# Designing a minibinder for a Desmospora DUF2019 protein

The target is a DUF2019 domain-containing protein from Desmospora.

Target sequence: MVFRRSVEMYIDACQQQGQAWEKGDYQSANECNKLKVMHLHKLKRSEKGIKALVSLMDHDDPYVKLSAAVHSLPYEETRALKNLQYLQGITGILGFHAETALKEWKKGNLKV

Starting minibinder: MTDDEILRQIVGARRAARDRGEYRGLRAEFENEIPEPLQRAFGLDPAQAARIRRRFRAEVADD

Predicted complex (target, then binder):
Amino acid sequence: MVFRRSVEMYIDACQQQGQAWEKGDYQSANECNKLKVMHLHKLKRSEKGIKALVSLMDHDDPYVKLSAAVHSLPYEETRALKNLQYLQGITGILGFHAETALKEWKKGNLKV
Amino acid sequence: MTDDEILRQIVGARRAARDRGEYRGLRAEFENEIPEPLQRAFGLDPAQAARIRRRFRAEVADD
Repeated sequence: MVFRRSVEMYIDACQQQGQAWEKGDYQSANECNKLKVMHLHKLKRSEKGIKALVSLMDHDDPYVKLSAAVHSLPYEETRALKNLQYLQGITGILGFHAETALKEWKKGNLKV
Repeated sequence: MTDDEILRQIVGARRAARDRGEYRGLRAEFENEIPEPLQRAFGLDPAQAARIRRRFRAEVADD
């Protein structure tokens, strides 16, 4: 019950953050990020939660794919990098965030 | 996508990074020019990039 709700809340936060980014609404984007990270921490407490997170890289929504790829880097690096490389080819703010995540991860600066 | 829409997103990205404390890693890139990744991501030609960069500098001058 709580586990399933955390996945749903994570997905919703990713989608709302994407919408906020496209509007330039940085305050809403940061509020969405706080919610996303809160539910991420709940998922990371178990192997089942981590598997759910990793599986979200296959979600239809590109902002869910982006977030799941970033957060899966410590667990499924090769797959996560592949997804981020694909996403960085998408025009606009989505591609920007994907490229930034790739660069920061390679530098050892990305906090996940 | 219009210049206004692109500018709004770029300014938003800078301010979001600032508010999250992640601005430090991006500070030099955002301080006086649109980051190369943003120019690439939005497919900005030189004339469009120059127009947007001028407005960006004006928009964030007090940040």

None of these binders has been made or tested; every structure and binding effect is a prediction.

## Candidate 1: R8Y and R18M

Relative to the starting design, our first incumbent, R8Y and R18M make the predicted interaction weaker. In the incumbent, R8 on helix 1 rests against target K23 and G24, while R18 has no lasting target contact. The candidate cannot be placed reliably, and either replacement could be responsible.

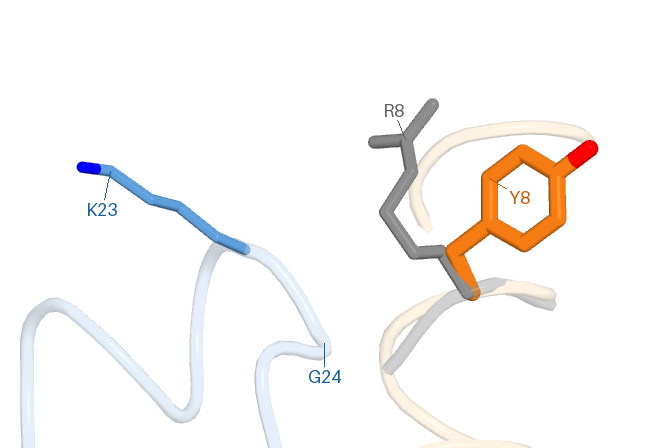
R8Y near target K23 and G24, with the old side chain gray, the new one orange and target residues blue. The close-ups each come from a single predicted structure, whose polar contacts are dashed; the text goes by what most predictions agree on, which may be fewer bonds.

## Candidate 2: G12E and A13G

Introducing G12E and A13G sharply decreases predicted affinity. On helix 1, G12 grazes target G24 and Y26, and A13 brushes target I93. The new binding position is uncertain. Glutamate may crowd the space glycine left, or the new glycine may loosen the helix.

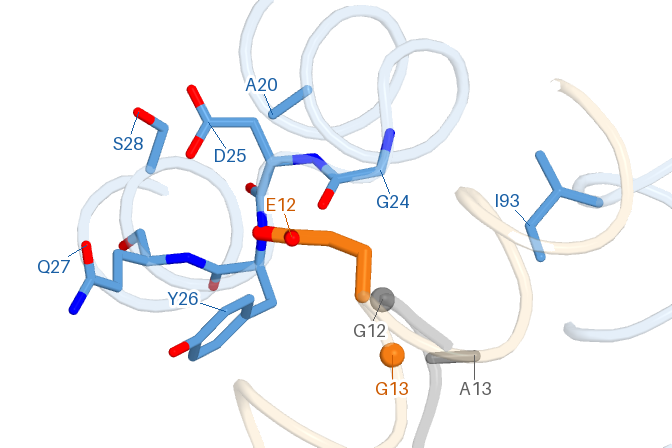
G12E and A13G laid onto the earlier pose, near target G24, Y26 and I93.

## Candidate 3: Q9R

When Q9R is introduced, modelled binding declines steeply. The binder's Q9 lies against target E22 and hydrogen-bonds to its backbone. Arginine might seem a natural partner for glutamate, but no convincing complex emerges, suggesting that glutamine's fit matters more than an opposite charge.

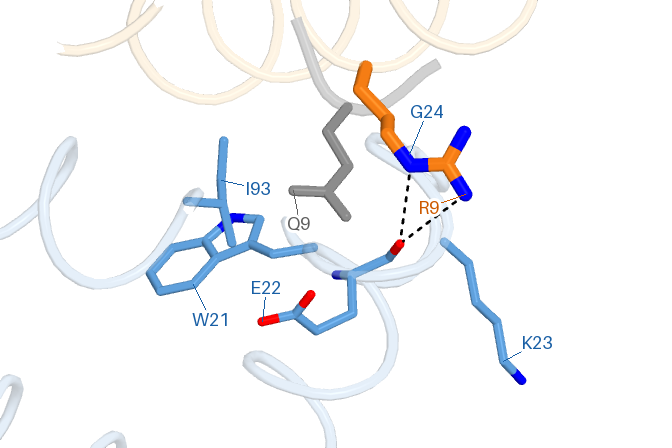
Q9R beside target E22 and K23.

## Candidate 4: R8W and D19V

R8W and D19V together weaken the predicted interaction. A rigid ring replaces the flexible arginine beside target K23 and G24, and valine removes a carboxylate that skims target N30. With the resulting arrangement unresolved, the two effects cannot be separated.

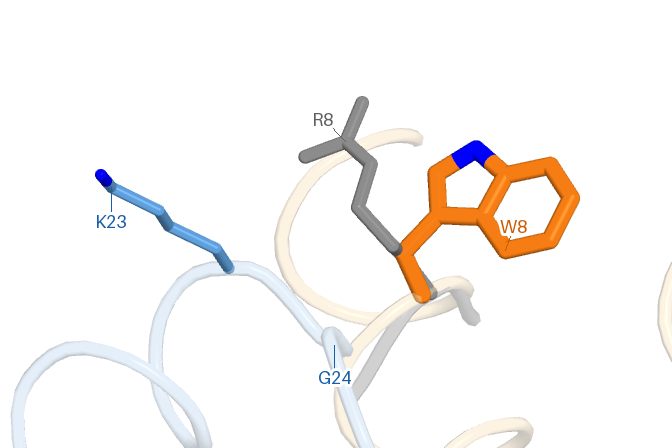
R8W beside target K23 and G24.

## Candidate 5: R8D

Introducing R8D greatly lowers computed affinity. Aspartate could in principle attract target K23, yet the binder finds no dependable placement. The short, acidic side chain probably cannot reproduce arginine's contact with target K23 and G24.

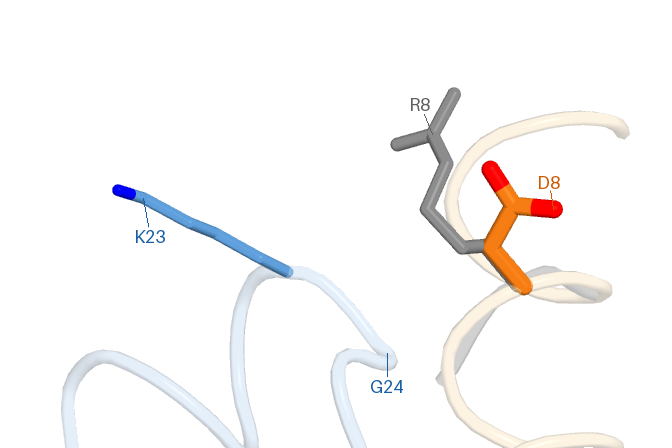
R8D next to target K23 and G24.

## Candidate 6: L38E

With L38E, predicted binding declines. L38, on binder helix 3, sits against the ring of target F96. Glutamate's position is uncertain, but burying a charge against a nonpolar ring is likely to be costly.

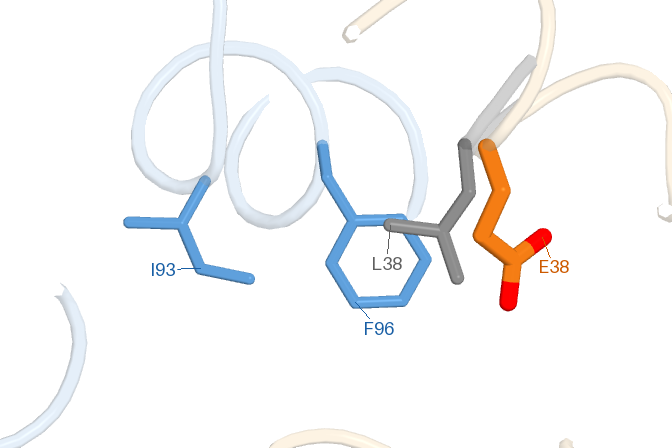
L38E near target I93 and F96.

## Candidate 7: D19M and F42L

Compared with the incumbent, D19M and F42L make the modelled interaction much weaker, leaving no clear binding mode. The binder's D19 only grazes target N30, whereas F42 covers target G92 and I93. Leucine may cover that patch less well, though the methionine could also contribute.

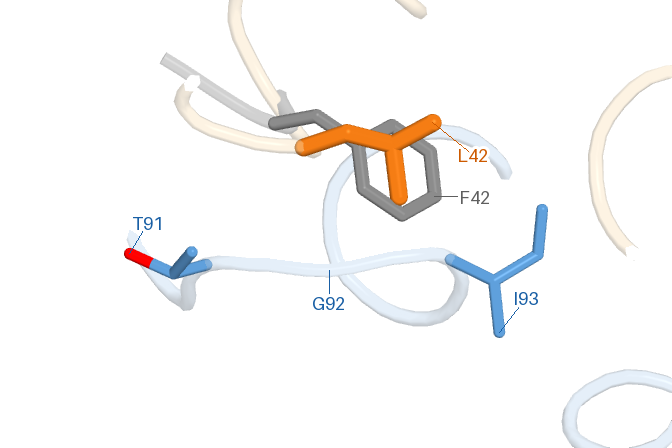
F42L beside target T91, G92 and I93.

## Candidate 8: R8A

Introducing R8A decreases predicted affinity, and the complex is again poorly defined. Alanine suits helices and adds neither bulk nor charge, so the loss suggests that arginine contributes something useful at target K23 and G24.

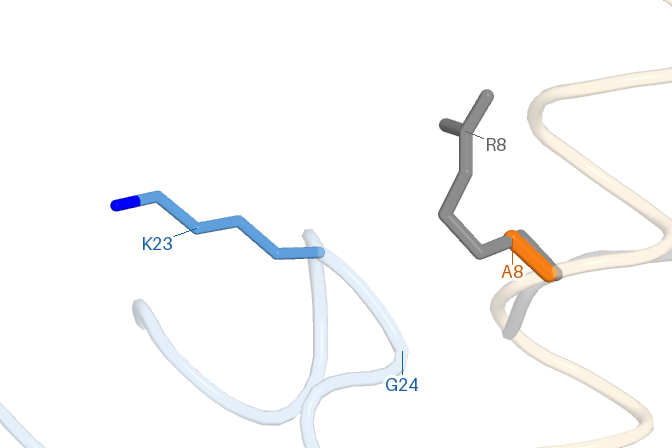
R8A near target K23 and G24.

## Candidate 9: R18Y

When R18Y is introduced, computed binding declines. R18 has no persistent target partner and the tyrosine variant has no reliable placement, so contacts do not explain this result. The starting design remains the incumbent.

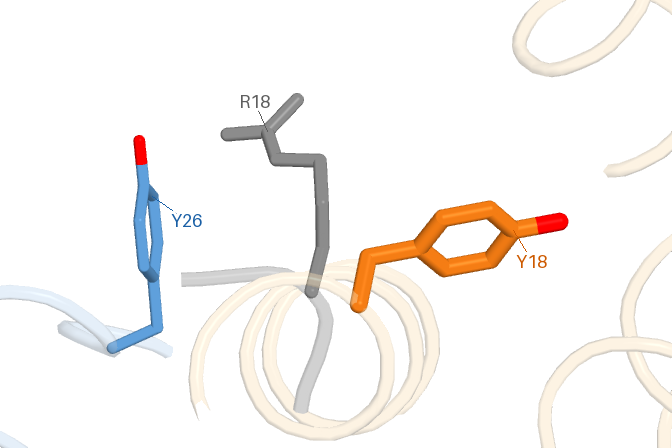
R18Y with target Y26.

## Candidate 10: G25T

Relative to the incumbent, G25T makes the predicted interaction stronger. G25, on binder helix 2, had no stable target contact. Threonine hydrogen-bonds to target E104 through both backbone and side chain, and leans against target K107. Its hydroxyl suits a carboxylate partner, which plausibly anchors this helix. Binder D19 also gains a hydrogen bond to target N30. This candidate becomes the incumbent.

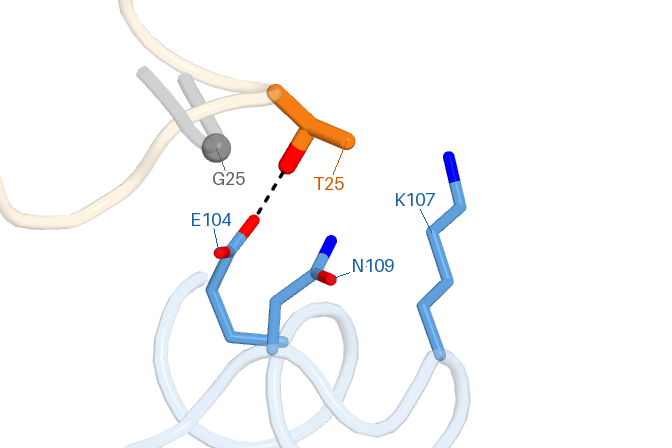
G25T near target E104 and K107, with the old binder laid onto the new pose.

## Candidate 11: R8W and D19P

Introducing R8W and D19P sharply reduces expected affinity. In the new incumbent, R8 hydrogen-bonds to the backbone of target K23, and D19 to target N30. The candidate gives up both side chains and has no settled placement. Proline may also distort helix 1.

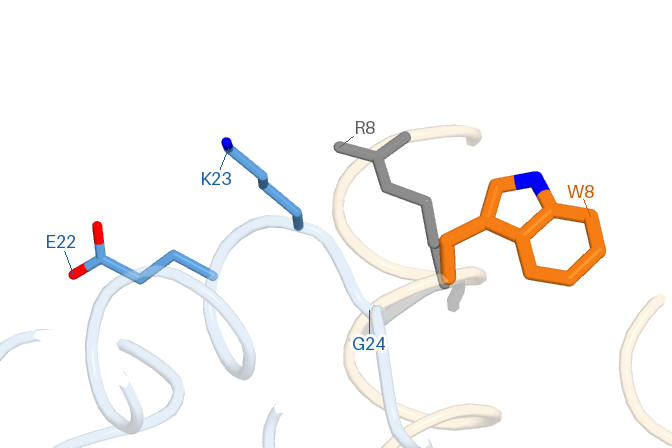
R8W near target E22, K23 and G24.

## Candidate 12: A13G and F42S

With A13G and F42S, predicted binding falls steeply and the binder's position becomes uncertain. Glycine removes the methyl group brushing target I93 and F96, and serine removes the ring covering target G92 and I93. Either loss of nonpolar surface could matter.

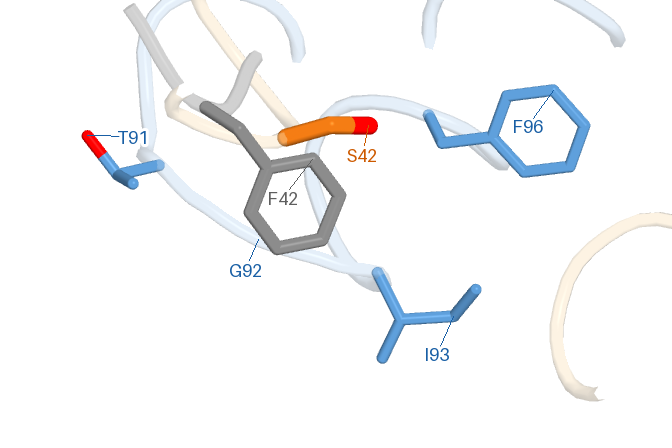
F42S near target G92, I93 and F96.

## Candidate 13: Q9R

Against the incumbent carrying T25, Q9R makes the modelled interaction much weaker. Once more, replacing the glutamine bonded to the backbone of target E22 leaves no credible complex. The added anchor on helix 2 apparently cannot compensate.

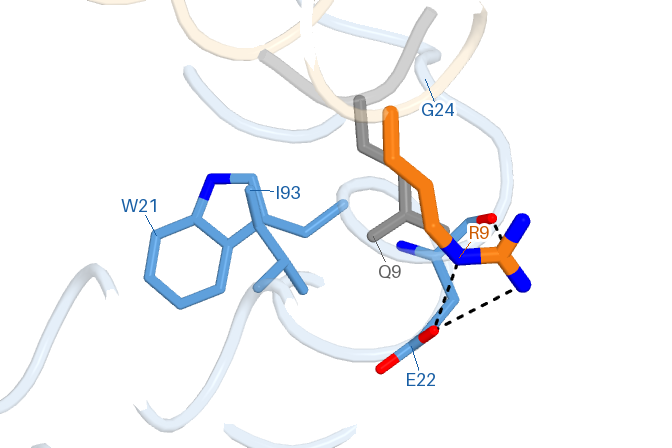
Q9R beside target W21 and E22.

## Candidate 14: Y23F

Introducing Y23F increases predicted affinity. Y23, in a binder loop, lay against target H97, T100 and E104. Without the hydroxyl, the ring nestles among target Y26, F96 and H97, an aromatic setting that may prefer a purely nonpolar partner.

The gain comes despite losing the hydrogen bond from binder D19 to target N30, binder R20's contact with target N33, and binder T25's backbone bond to target E104. F23 joins T25 in the incumbent.

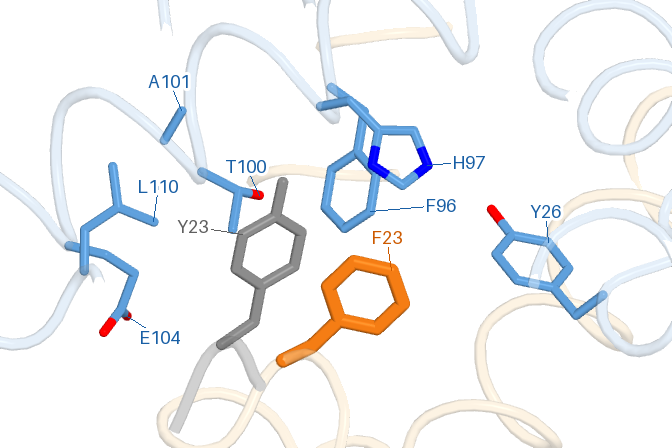
Y23F among target Y26, F96, H97, T100 and E104.

## Candidate 15: A16L and L38I

When A16L and L38I are introduced, predicted binding improves greatly. Both positions keep their partners: binder 16 meets target Y26, and binder 38 meets target F96. Leucine offers more nonpolar surface than alanine, and isoleucine branches differently from leucine, so either may fit its ring more snugly. Neither is tried alone.

Binder R20 also trades its packing against target N30 for packing and a hydrogen bond with target N33, and T25 recovers its backbone bond to target E104. Both replacements carry forward.

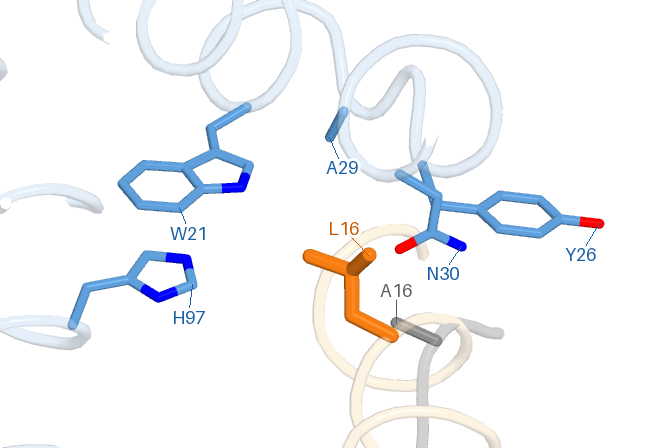
A16L near target W21, Y26 and N30.

## Candidate 16: L26K

Relative to the incumbent, L26K makes the computed interaction much weaker. Leucine on binder helix 2 rests on target F96; lysine lies against target T100 instead, and neighboring T25 loses its backbone bond to target E104. Binder L16 gains contacts with target W21 and N30, and binder D19 with target Y26, but these apparently cannot offset the losses.

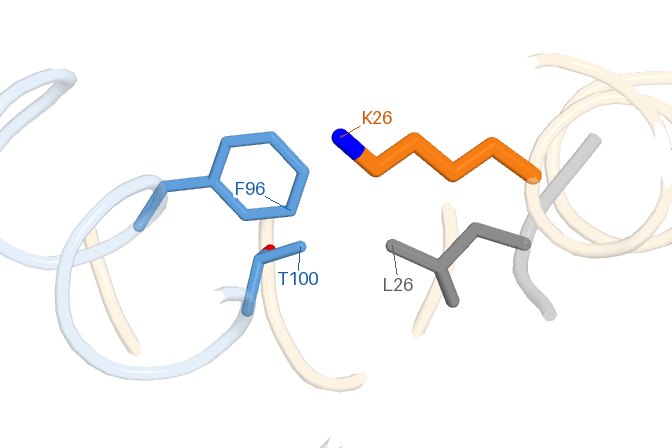
L26K beside target F96 and T100.

## Candidate 17: I38V

Introducing I38V greatly decreases predicted affinity. Valine still touches target F96, but binder P37 no longer does. Removing just one carbon seems to loosen the fit around the ring, so being hydrophobic is probably not enough here.

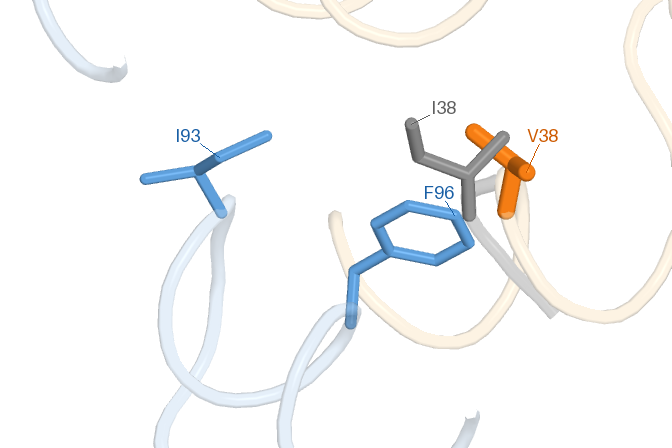
I38V near target I93 and F96.

## Candidate 18: A13K

With A13K, modelled binding declines sharply. The binder's A13 makes only glancing contact with target I93 and F96, and the lysine variant cannot be positioned with any certainty. A long, charged side chain likely has trouble fitting beside this nonpolar patch.

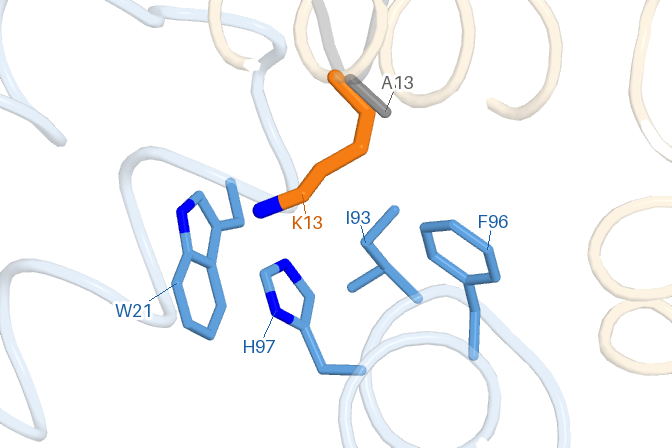
A13K near target W21, I93, F96 and H97.

## What the predictions favor

The best design overall is candidate 15, carrying A16L, Y23F, G25T and L38I. It is predicted to bind far more strongly than the starting design, with a well-defined interface.

Final minibinder: MTDDEILRQIVGARRLARDRGEFRTLRAEFENEIPEPIQRAFGLDPAQAARIRRRFRAEVADD

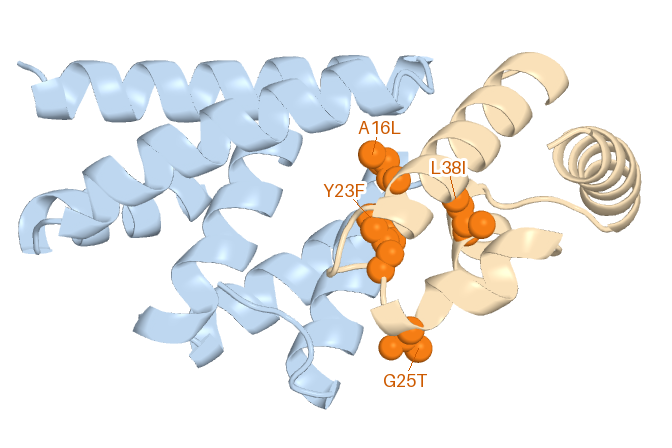
The final complex, with the target pale blue, the binder pale orange and side chains that differ from the start as orange spheres.

Above all, the predictions favor close nonpolar packing around target F96, supplied by binder F23, L26, P37, I38 and A41. In the final model, F23 also reaches target H97 and T100, binder F42 covers target G92 and I93, and binder L16 meets target Y26. The support for F42 and L16 comes only from paired replacements.

Around this core, the models favor hydrogen-bonding side chains: binder R8 and Q9 for the backbone of target K23 and E22, and binder T25 for target E104. Other polar links join binder R15 to target Y26, R20 to target N30 and N33, R40 to target E99, and the A41 backbone to target G92, though none is probed by a replacement.

The predictions argue against charged side chains at binder positions 13, 26 and 38, shrinking I38 to valine, and replacing R8 or Q9 merely to oppose a nearby target charge. This target appears to want snug hydrophobic cover for F96, bordered by well-placed hydrogen bonds.